The target is an RNA polymerase sigma-70 region 2 domain-containing protein from Microcystis, possibly just one domain of it: MLLSLNKTQNNSRQKHQSVTAEANLLKQLSLGEQKAFWSLWLSHQEYLYCRCINWMGGNRKDAEEALSRATIKAWEKLPIHAEKITNPQAWLTRMTHNVCVDIHREN

The starting design is a 72-residue minibinder: MSKKEIQKIAAEAILKIFLALIRSSEKNDDEKKYKKFQKIYNKAKKILLEDLPDEEIVEKMKNLLEEVEEIE

Here is the predicted structure of the unmutated complex.
């Protein structure tokens, strides 16, 4: 029932089977195949931006800074942690939130 | 140029292009202008996923960012 609520019939831009595809991307990253980073990151970038806007209280400049830092940090950290990540969206969200907390403390 | 520096340039470019698309949506730009940003963003994503030399990736991404800046 819950899966039937997903409107997945239009395949353009949708990440049907994304759980399996992301597991493959994480394995590639753990083996040093850094090109997989962009495939994984770009599927989450829009979501993470929306989270940054909310966490920074609507402050667009701070949210943009947070997402910028988060991109670089994810590029550095994902290969290191990839073997243990089972939920990439949750992992990226927590990492990005920590970046937002850092920015808040600097302000 | 190191791989880290290349990735930082690419990350900054794709982020700036993405944010231009977001700003266009939030300003209620006309559909033609929004579609231009969307097309550029889609090209930028394809460049990052292609098996290209690092210097070519940087050059192509900078060119797309210049296109965005001219429209915006």
């Amino acid at each position: 029932m819950l899966l039937s609520l997903n409107k997945t019939q239009n395949n353009s831009r949708q990440k049907h089977q994304s759980v399996t595809a992301e597991a493959n991307l994480l394995k590639q990253l753990s083996l040093g195949e850094q090109k997989a980073f962009w495939s994984l990151w770009l599927s989450h970038q829009e979501y993470l931006y929306c989270r940054c806007i909310n966490w920074m209280g609507g402050n667009r400049k701070d949210a943009e800074e947070a997402l910028s830092r988060a991109t670089i940090k994810a590029w550095e950290k994902l290969p290191i942690h990839a073997e243990k990540i089972t939920n990439p969206q949750a992992w990226l969200t927590r990492m990005t939130h920590n970046v937002c907390v850092d920015i808040h403390r600097e302000n | 140029m190191s791989k880290k520096e290349i990735q930082k340039i690419a990350a900054e470019a794709i982020l700036k292009i993405f944010l231009a698309l977001i700003r266009s949506s939030e300003k209620n730009d006309d559909e033609k202008k929004y579609k231009k940003f969307q097309k550029i963003y889609n090209k930028a994503k394809k460049i990052l996923l292609e098996d290209l030399p690092d210097e070519e990736i940087v050059e192509k991404m900078k060119n797309l960012l210049e296109e965005v800046e001219e429209i915006e």

The site is almost entirely helical. The target offers the aromatic rings of Trp38, Tyr49 and Trp75, the aliphatic side chains of Leu42, Leu67 and Ile72, and polar groups that include Gln45, Arg60, Glu64 and Glu76. The binder lays its first helix along this surface, with its second helix reaching Trp38, Leu42 and Gln45. All structures and binding outcomes here are computed, not measured. Mutated residues always belong to the binder, and the partners they touch belong to the target.

The first variant puts arginine in place of Leu48, which rests against the target's Trp38 from the second helix. Predicted recognition of the target is far poorer than in the starting design. The model cannot place this variant with confidence, so there are no new contacts to read. Probably a long, charged side chain fits badly where leucine offered the indole ring a compact, nonpolar partner.

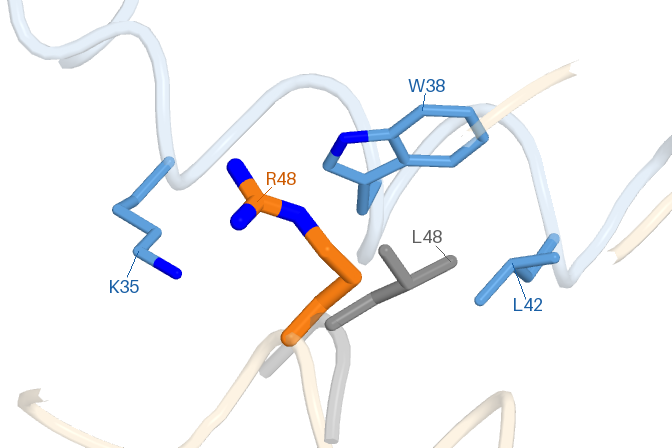
Arginine in place of Leu48, laid onto the earlier design's pose near Lys35, Trp38 and Leu42, with the old side chain gray, the new one orange and target residues blue. Only one of the repeated predictions is pictured each time, with dashes for its possible hydrogen bonds; a bond that most other predictions lack is treated as absent in the text.

Next comes glutamate in place of the binder's Gln38, a second-helix residue with no steady target contact. This yields a binder predicted to grip about as firmly as the starting design. The glutamate finds no lasting partner either, which likely explains why the added charge matters so little.

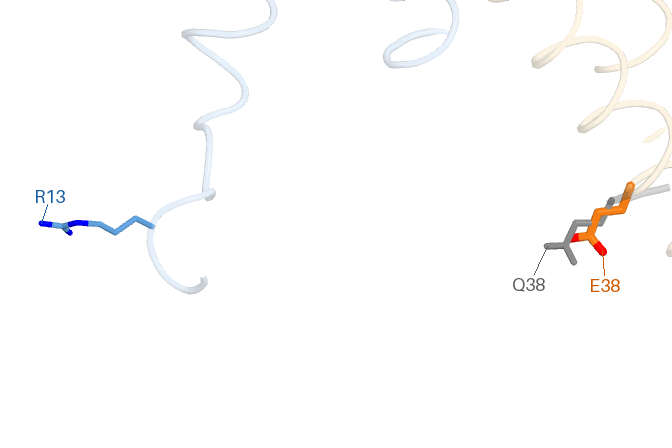
Glutamate in place of Gln38, with the target's Arg13.

Phe18, on the first helix, lies against the target's Gln45, Glu46, Tyr49 and Leu67. Given histidine in its place, the variant is expected to fall far short of the starting design. Histidine keeps only Glu46, and the pose shifts: the binder's Ile14 reaches Leu42, while its Leu49 leaves Trp38 and Ser39. The smaller, more polar ring seems unable to fill the space that phenylalanine occupies.

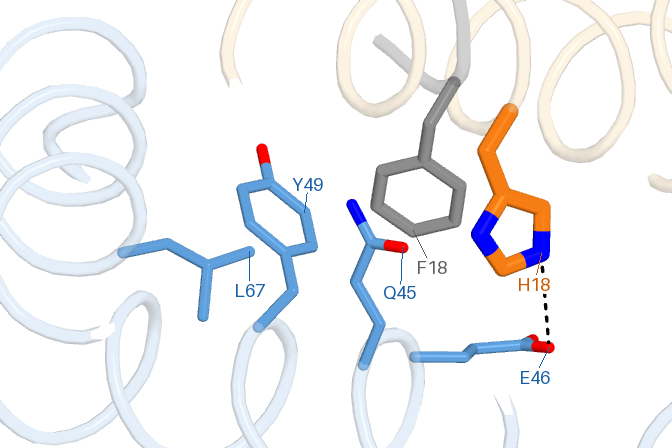
Histidine in place of Phe18, with the target's Gln45, Glu46, Tyr49 and Leu67.

The following variant combines histidine at 18 and glutamate at 38 with tyrosine in place of Lys3, which grazes Trp75, and valine in place of Glu26, which forms a salt bridge with Arg60. The model suggests that these leave affinity much lower than in the starting design. The pose shifts again. His18 hydrogen bonds to Gln45, Tyr3 just brushes Gln34, and Val26 retains only a faint touch on Arg60. Histidine caused a large loss on its own, so this says little about the others.

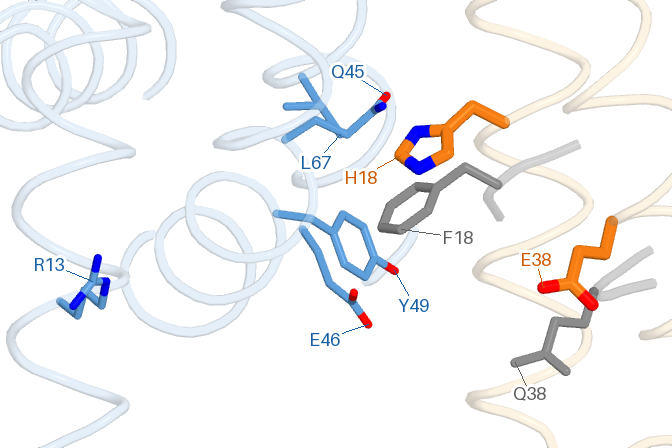
Histidine in place of Phe18 and glutamate in place of Gln38, with the target's Arg13, Gln45, Glu46, Tyr49 and Leu67.

On the second helix, leucine goes in place of Lys45, which leans on the target's Leu42. Modelled recognition is far poorer than in the starting design, and no reliable pose emerges. Pairing leucine with leucine sounds reasonable, and the contacts do not explain the result. Perhaps the position needs lysine's reach, with an aliphatic stem against the target and a charged tip in water.

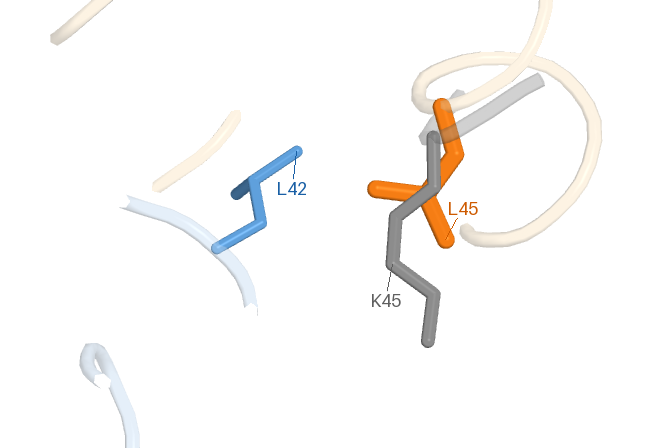
Leucine in place of Lys45, with the target's Leu42.

Threonine in place of Phe18 removes the ring that lies against Gln45, Glu46, Tyr49 and Leu67. The resulting binder is predicted to grip much less firmly than the starting design. Thr18 hardly reaches Gln45, and the hydrogen bond from the binder's Tyr41 to that residue disappears. As with histidine, a smaller and more polar side chain appears to leave this patch poorly covered.

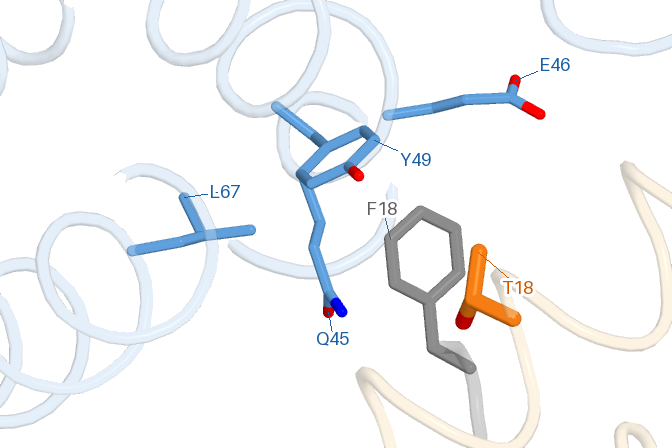
Threonine in place of Phe18, with the target's Gln45, Glu46, Tyr49 and Leu67.

One helical turn away, Leu15 sits against the target's Leu67 and Ser68. With tryptophan in its place, the variant is expected to bind far less well than the starting design. Tryptophan touches the same residues, but the pose moves and the binder's Arg23 loses its salt bridge to Glu64. The indole is probably too bulky to fit without displacing the helix.

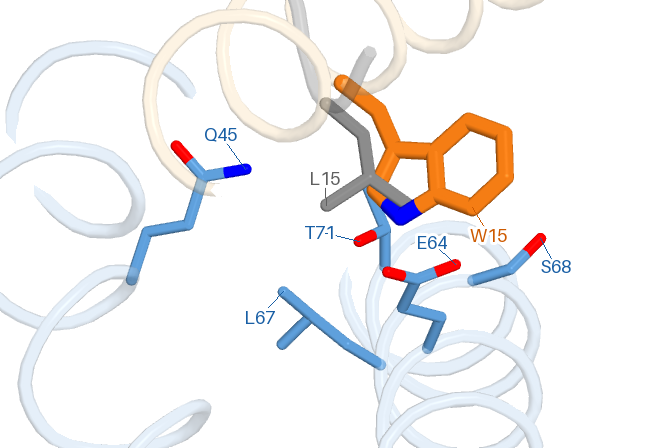
Tryptophan in place of Leu15, with the target's Gln45, Glu64, Leu67, Ser68 and Thr71.

Now isoleucine goes in place of Leu19, which contacts Tyr49 and Glu64. The model puts affinity higher than before, and this becomes the best design so far. Ile19 keeps both partners while its neighbors adjust. The binder's Lys3 settles against Trp75 and Leu15 reaches Glu64, but Phe18 gives up Gln45 and Leu67, and Ile22 leaves Tyr49. The branched shape may seat the helix better, though this trade of contacts offers no clear explanation.

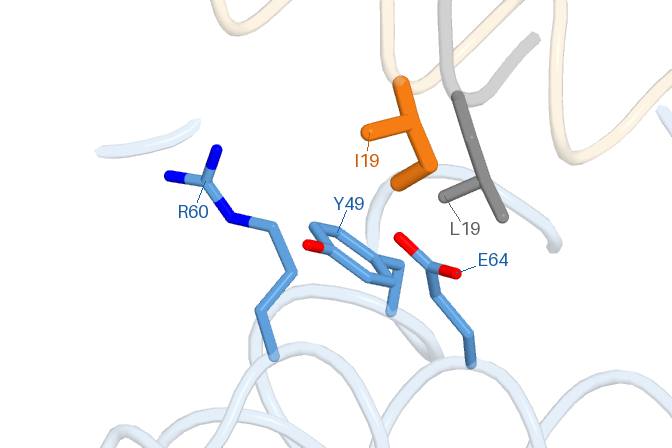
Isoleucine in place of Leu19, with the target's Tyr49, Arg60 and Glu64.

With Ile19 carried forward, alanine goes in place of Ser25, a first-helix residue without a steady partner. Predicted recognition is about equal to that of the best design so far. Alanine also stays clear of the target, although the binder's Lys4 now rests against Trp75. Either small side chain seems to serve here.

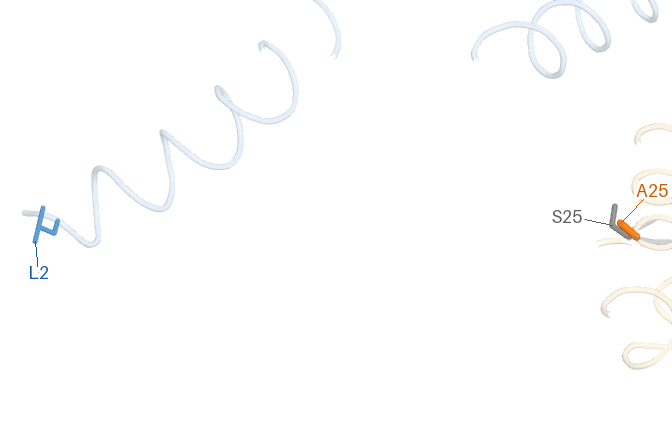
Alanine in place of Ser25, with the target's Leu2.

Leu21 likewise makes no steady contact. Methionine in its place yields a binder modelled to grip about as firmly as the best design so far. Met21 grazes the target's Leu2, and the binder's Ile14 picks up Leu42, apparently too little to matter.

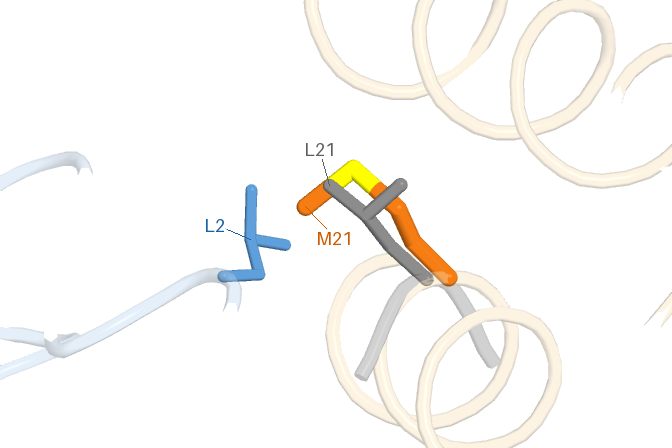
Methionine in place of Leu21, with the target's Leu2.

The next variant has valine in place of Ile6, leucine in place of Lys8, alanine in place of Glu12 and aspartate in place of Glu26. Ile6 has no steady partner, Lys8 and Glu12 lightly touch Ile72 and Ser68 respectively, and Glu26 pairs with Arg60. The variant is expected to fall short of the best design so far. Leu8 sits more fully against Ile72, but Val6, Ala12 and Asp26 hold no steady contacts, and Lys3 leaves Trp75. Aspartate may be too short to reach Arg60, though the loss cannot be assigned to any one mutation.

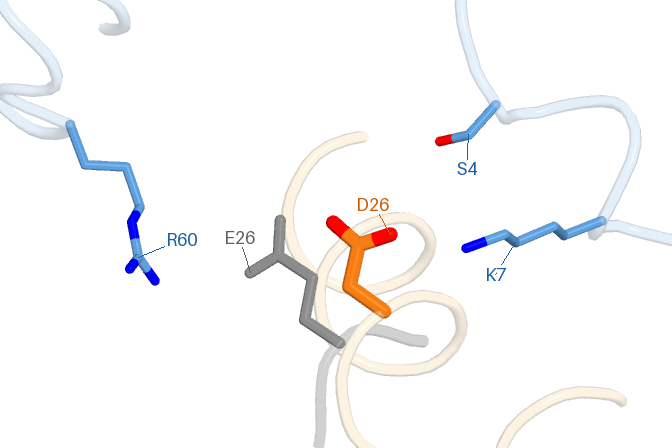
Aspartate in place of Glu26, with the target's Ser4, Lys7 and Arg60.

Gln7, early in the first helix, hydrogen bonds to Trp38 and lies against Trp75. The model suggests that phenylalanine in its place raises affinity, making this the best design so far. The ring nestles among the target's Phe37, Trp38, Thr71, Ile72 and Trp75. Elsewhere, Lys4 takes over from Lys3 against Trp75, Phe18 regains Gln45, and Ala11 loses Thr71. Filling this largely nonpolar pocket is probably worth more than the hydrogen bond given up.

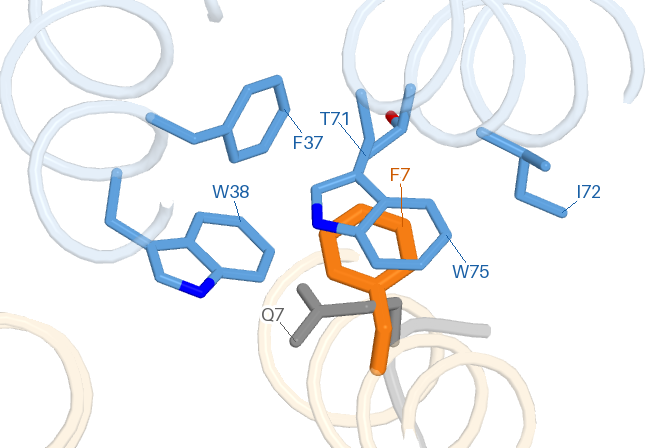
Phenylalanine in place of Gln7, with the target's Phe37, Trp38, Thr71, Ile72 and Trp75.

Onto the design with Phe7 and Ile19 go arginine in place of Lys4, asparagine in place of both Ile14 and Lys27, and threonine in place of Leu49. Lys4 touches Trp75 and pairs with Glu76, Ile14 and Leu49 both contact Trp38, Leu49 also meets Ser39, and Lys27 sits in a loop with no steady partner. Predicted recognition improves over the best design so far, and all four are carried forward.

Arg4 and Thr49 keep their predecessors' contacts, and Asn27 remains free. Asn14 stays against Trp38 and adds a hydrogen bond to Gln45. The binder's Leu48 also gains Leu42, and its Asp54 forms a salt bridge with Lys35. The new polar pairings plausibly help, but no mutation can be credited alone.

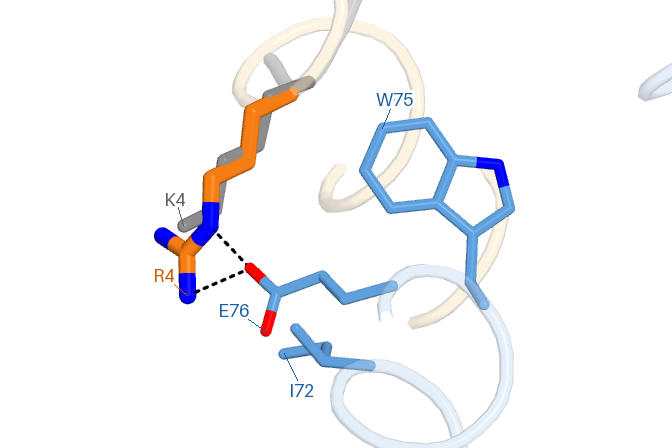
Arginine in place of Lys4, with the target's Ile72, Trp75 and Glu76.

Another combination puts aspartate in place of Lys3, methionine in place of Arg4, alanine in place of Lys8 and glutamate in place of Ile19. Here Lys3 and Arg4 lie against Trp75, Arg4 pairs with Glu76, Lys8 touches Ile72, and Ile19 meets Tyr49 and Glu64. The resulting binder is predicted to grip about as firmly as the best design so far. That is surprising: Asp3 only skims Trp75, Met4 keeps Trp75 but loses the salt bridge, Ala8 lets go of Ile72, and Glu19 leaves Tyr49 and sits near the like charge of Glu64. The contacts do not explain this tolerance, which cautions against calling any of these interactions essential.

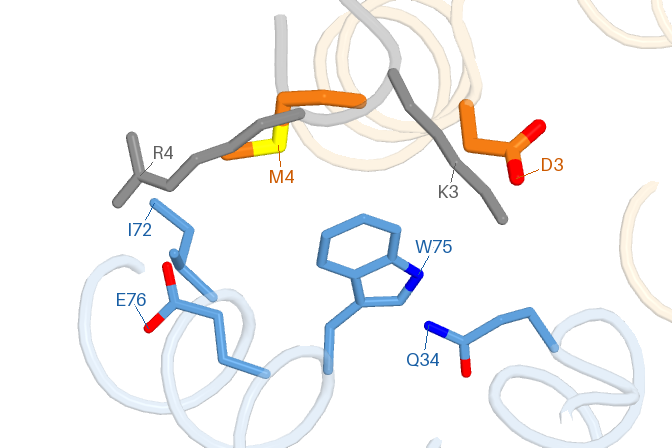
Methionine in place of Arg4 and aspartate in place of Lys3, with the target's Gln34, Ile72, Trp75 and Glu76.

The next variant has proline in place of Phe7, tyrosine in place of Phe18, lysine in place of Glu26 and valine in place of Leu48. The old residues respectively fill the pocket between Trp38 and Trp75, cover the patch around Tyr49, pair with Arg60, and touch Trp38 and Leu42. It is expected to fall far short of the best design so far. Pro7 keeps only Ile72 and Trp75, Tyr18 only Glu46, and Val48 only Trp38, while Lys26 has no partner. Neighboring contacts rearrange too. Proline may distort the helix as well as underfill the pocket, and lysine may be repelled by Arg60, but their shares cannot be separated.

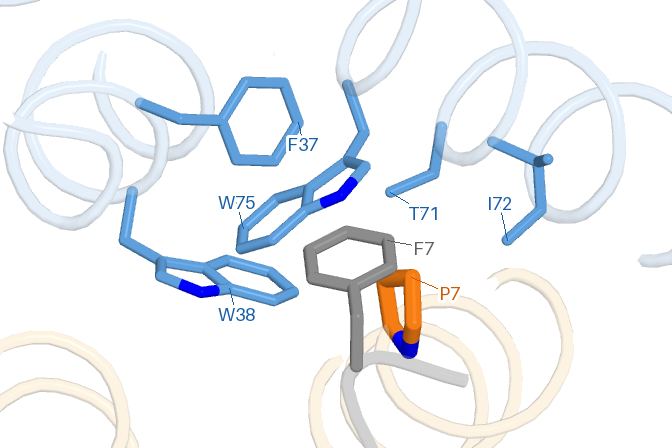
Proline in place of Phe7, with the target's Phe37, Trp38, Thr71, Ile72 and Trp75.

In the loop after the second helix, Glu50 lightly touches the target's Lys35. The model suggests that tryptophan in its place leaves affinity about where it was. Tryptophan makes the same glancing contact, so its large ring probably finds little to bury itself against.

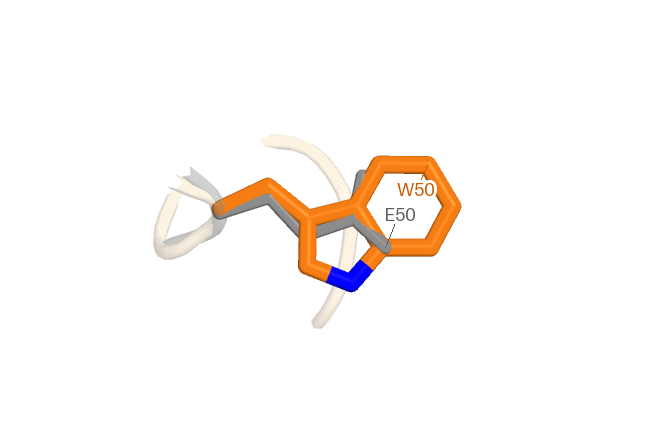
Tryptophan in place of Glu50, with no target residue close enough to be drawn.

In the same loop, tyrosine goes in place of Leu52, whose backbone hydrogen bonds to Lys35. Computed recognition roughly equals that of the best design so far. The bond persists, as one would expect when the side chain takes no part in it.

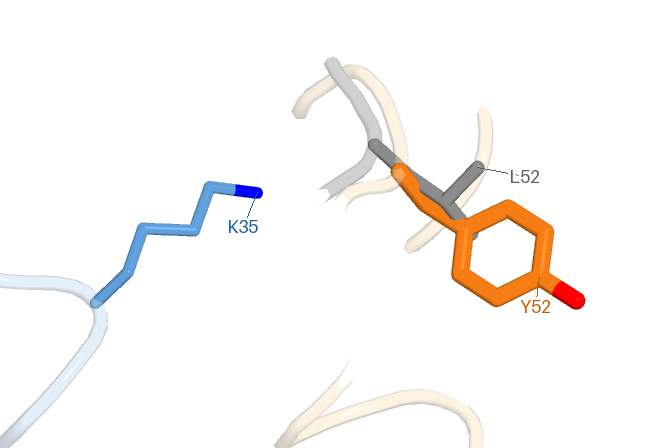
Tyrosine in place of Leu52, with the target's Lys35.

Lys8 lies against the target's Ile72. Tryptophan in its place yields a binder predicted to hold on about as firmly as the best design so far. Trp8 touches Ile72 and gains no other partner, suggesting a position with room for bulk but little use for it.

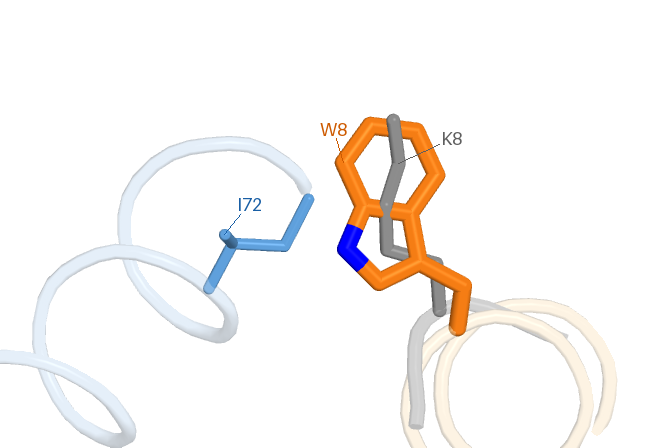
Tryptophan in place of Lys8, with the target's Ile72.

Given glutamate in place of Leu21, which has no steady contact, the variant is expected to roughly match the best design so far. Glu21 forms a salt bridge with the target's Arg13. Such a pair outside the main site may gain no more than it costs to pull the charges from water.

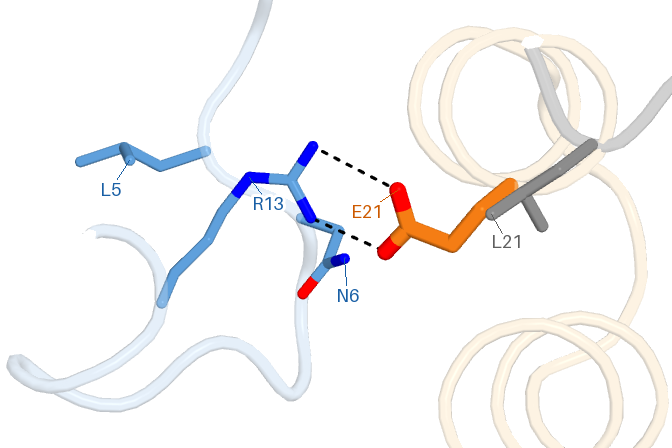
Glutamate in place of Leu21, with the target's Leu5, Asn6 and Arg13.

The best design overall carries Arg4, Phe7, Asn14, Ile19, Asn27 and Thr49. It is predicted to bind far better than the starting design, with a confidently modelled interface. Its sequence is: MSKREIFKIAAEANLKIFIALIRSSENNDDEKKYKKFQKIYNKAKKILTEDLPDEEIVEKMKNLLEEVEEIE

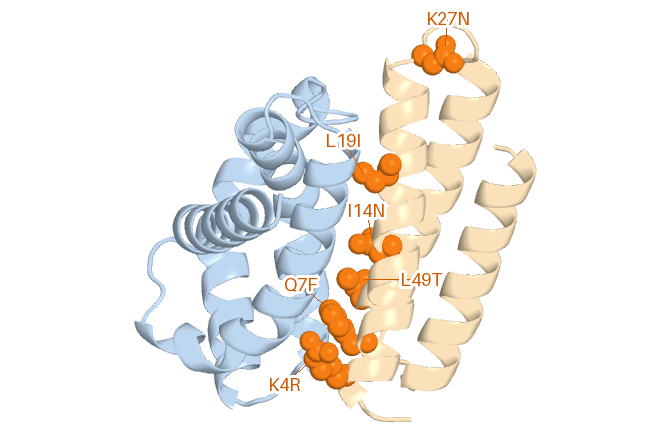
The whole final complex, with the target pale blue, the binder pale orange and the side chains that differ from the start as orange spheres.

The predictions favor a first helix anchored by phenylalanine at binder position 7, in the pocket between the target's Trp38 and Trp75, and at 18, against Gln45, Glu46, Tyr49 and Leu67. Between them, position 15 suits a medium-sized aliphatic residue such as leucine. Isoleucine is preferred to leucine at 19, although glutamate is tolerated there alongside other mutations. The second helix does best keeping Leu48 against Trp38 and Lys45 against Leu42.

Around this core, the favored design offers complementary polar groups: binder Arg4 to target Glu76, Arg23 to Glu64, Glu26 to Arg60, Asp54 to Lys35, and Asn14 and Tyr41 to Gln45. None of these is tested alone, and the pairing with Glu76 appears dispensable. Binder positions 8, 21, 25, 38, 50 and 52 accept substitutions with little predicted effect. What the predictions advise against is a smaller, polar residue at 18, tryptophan's bulk at 15, arginine at 48 and leucine at 45.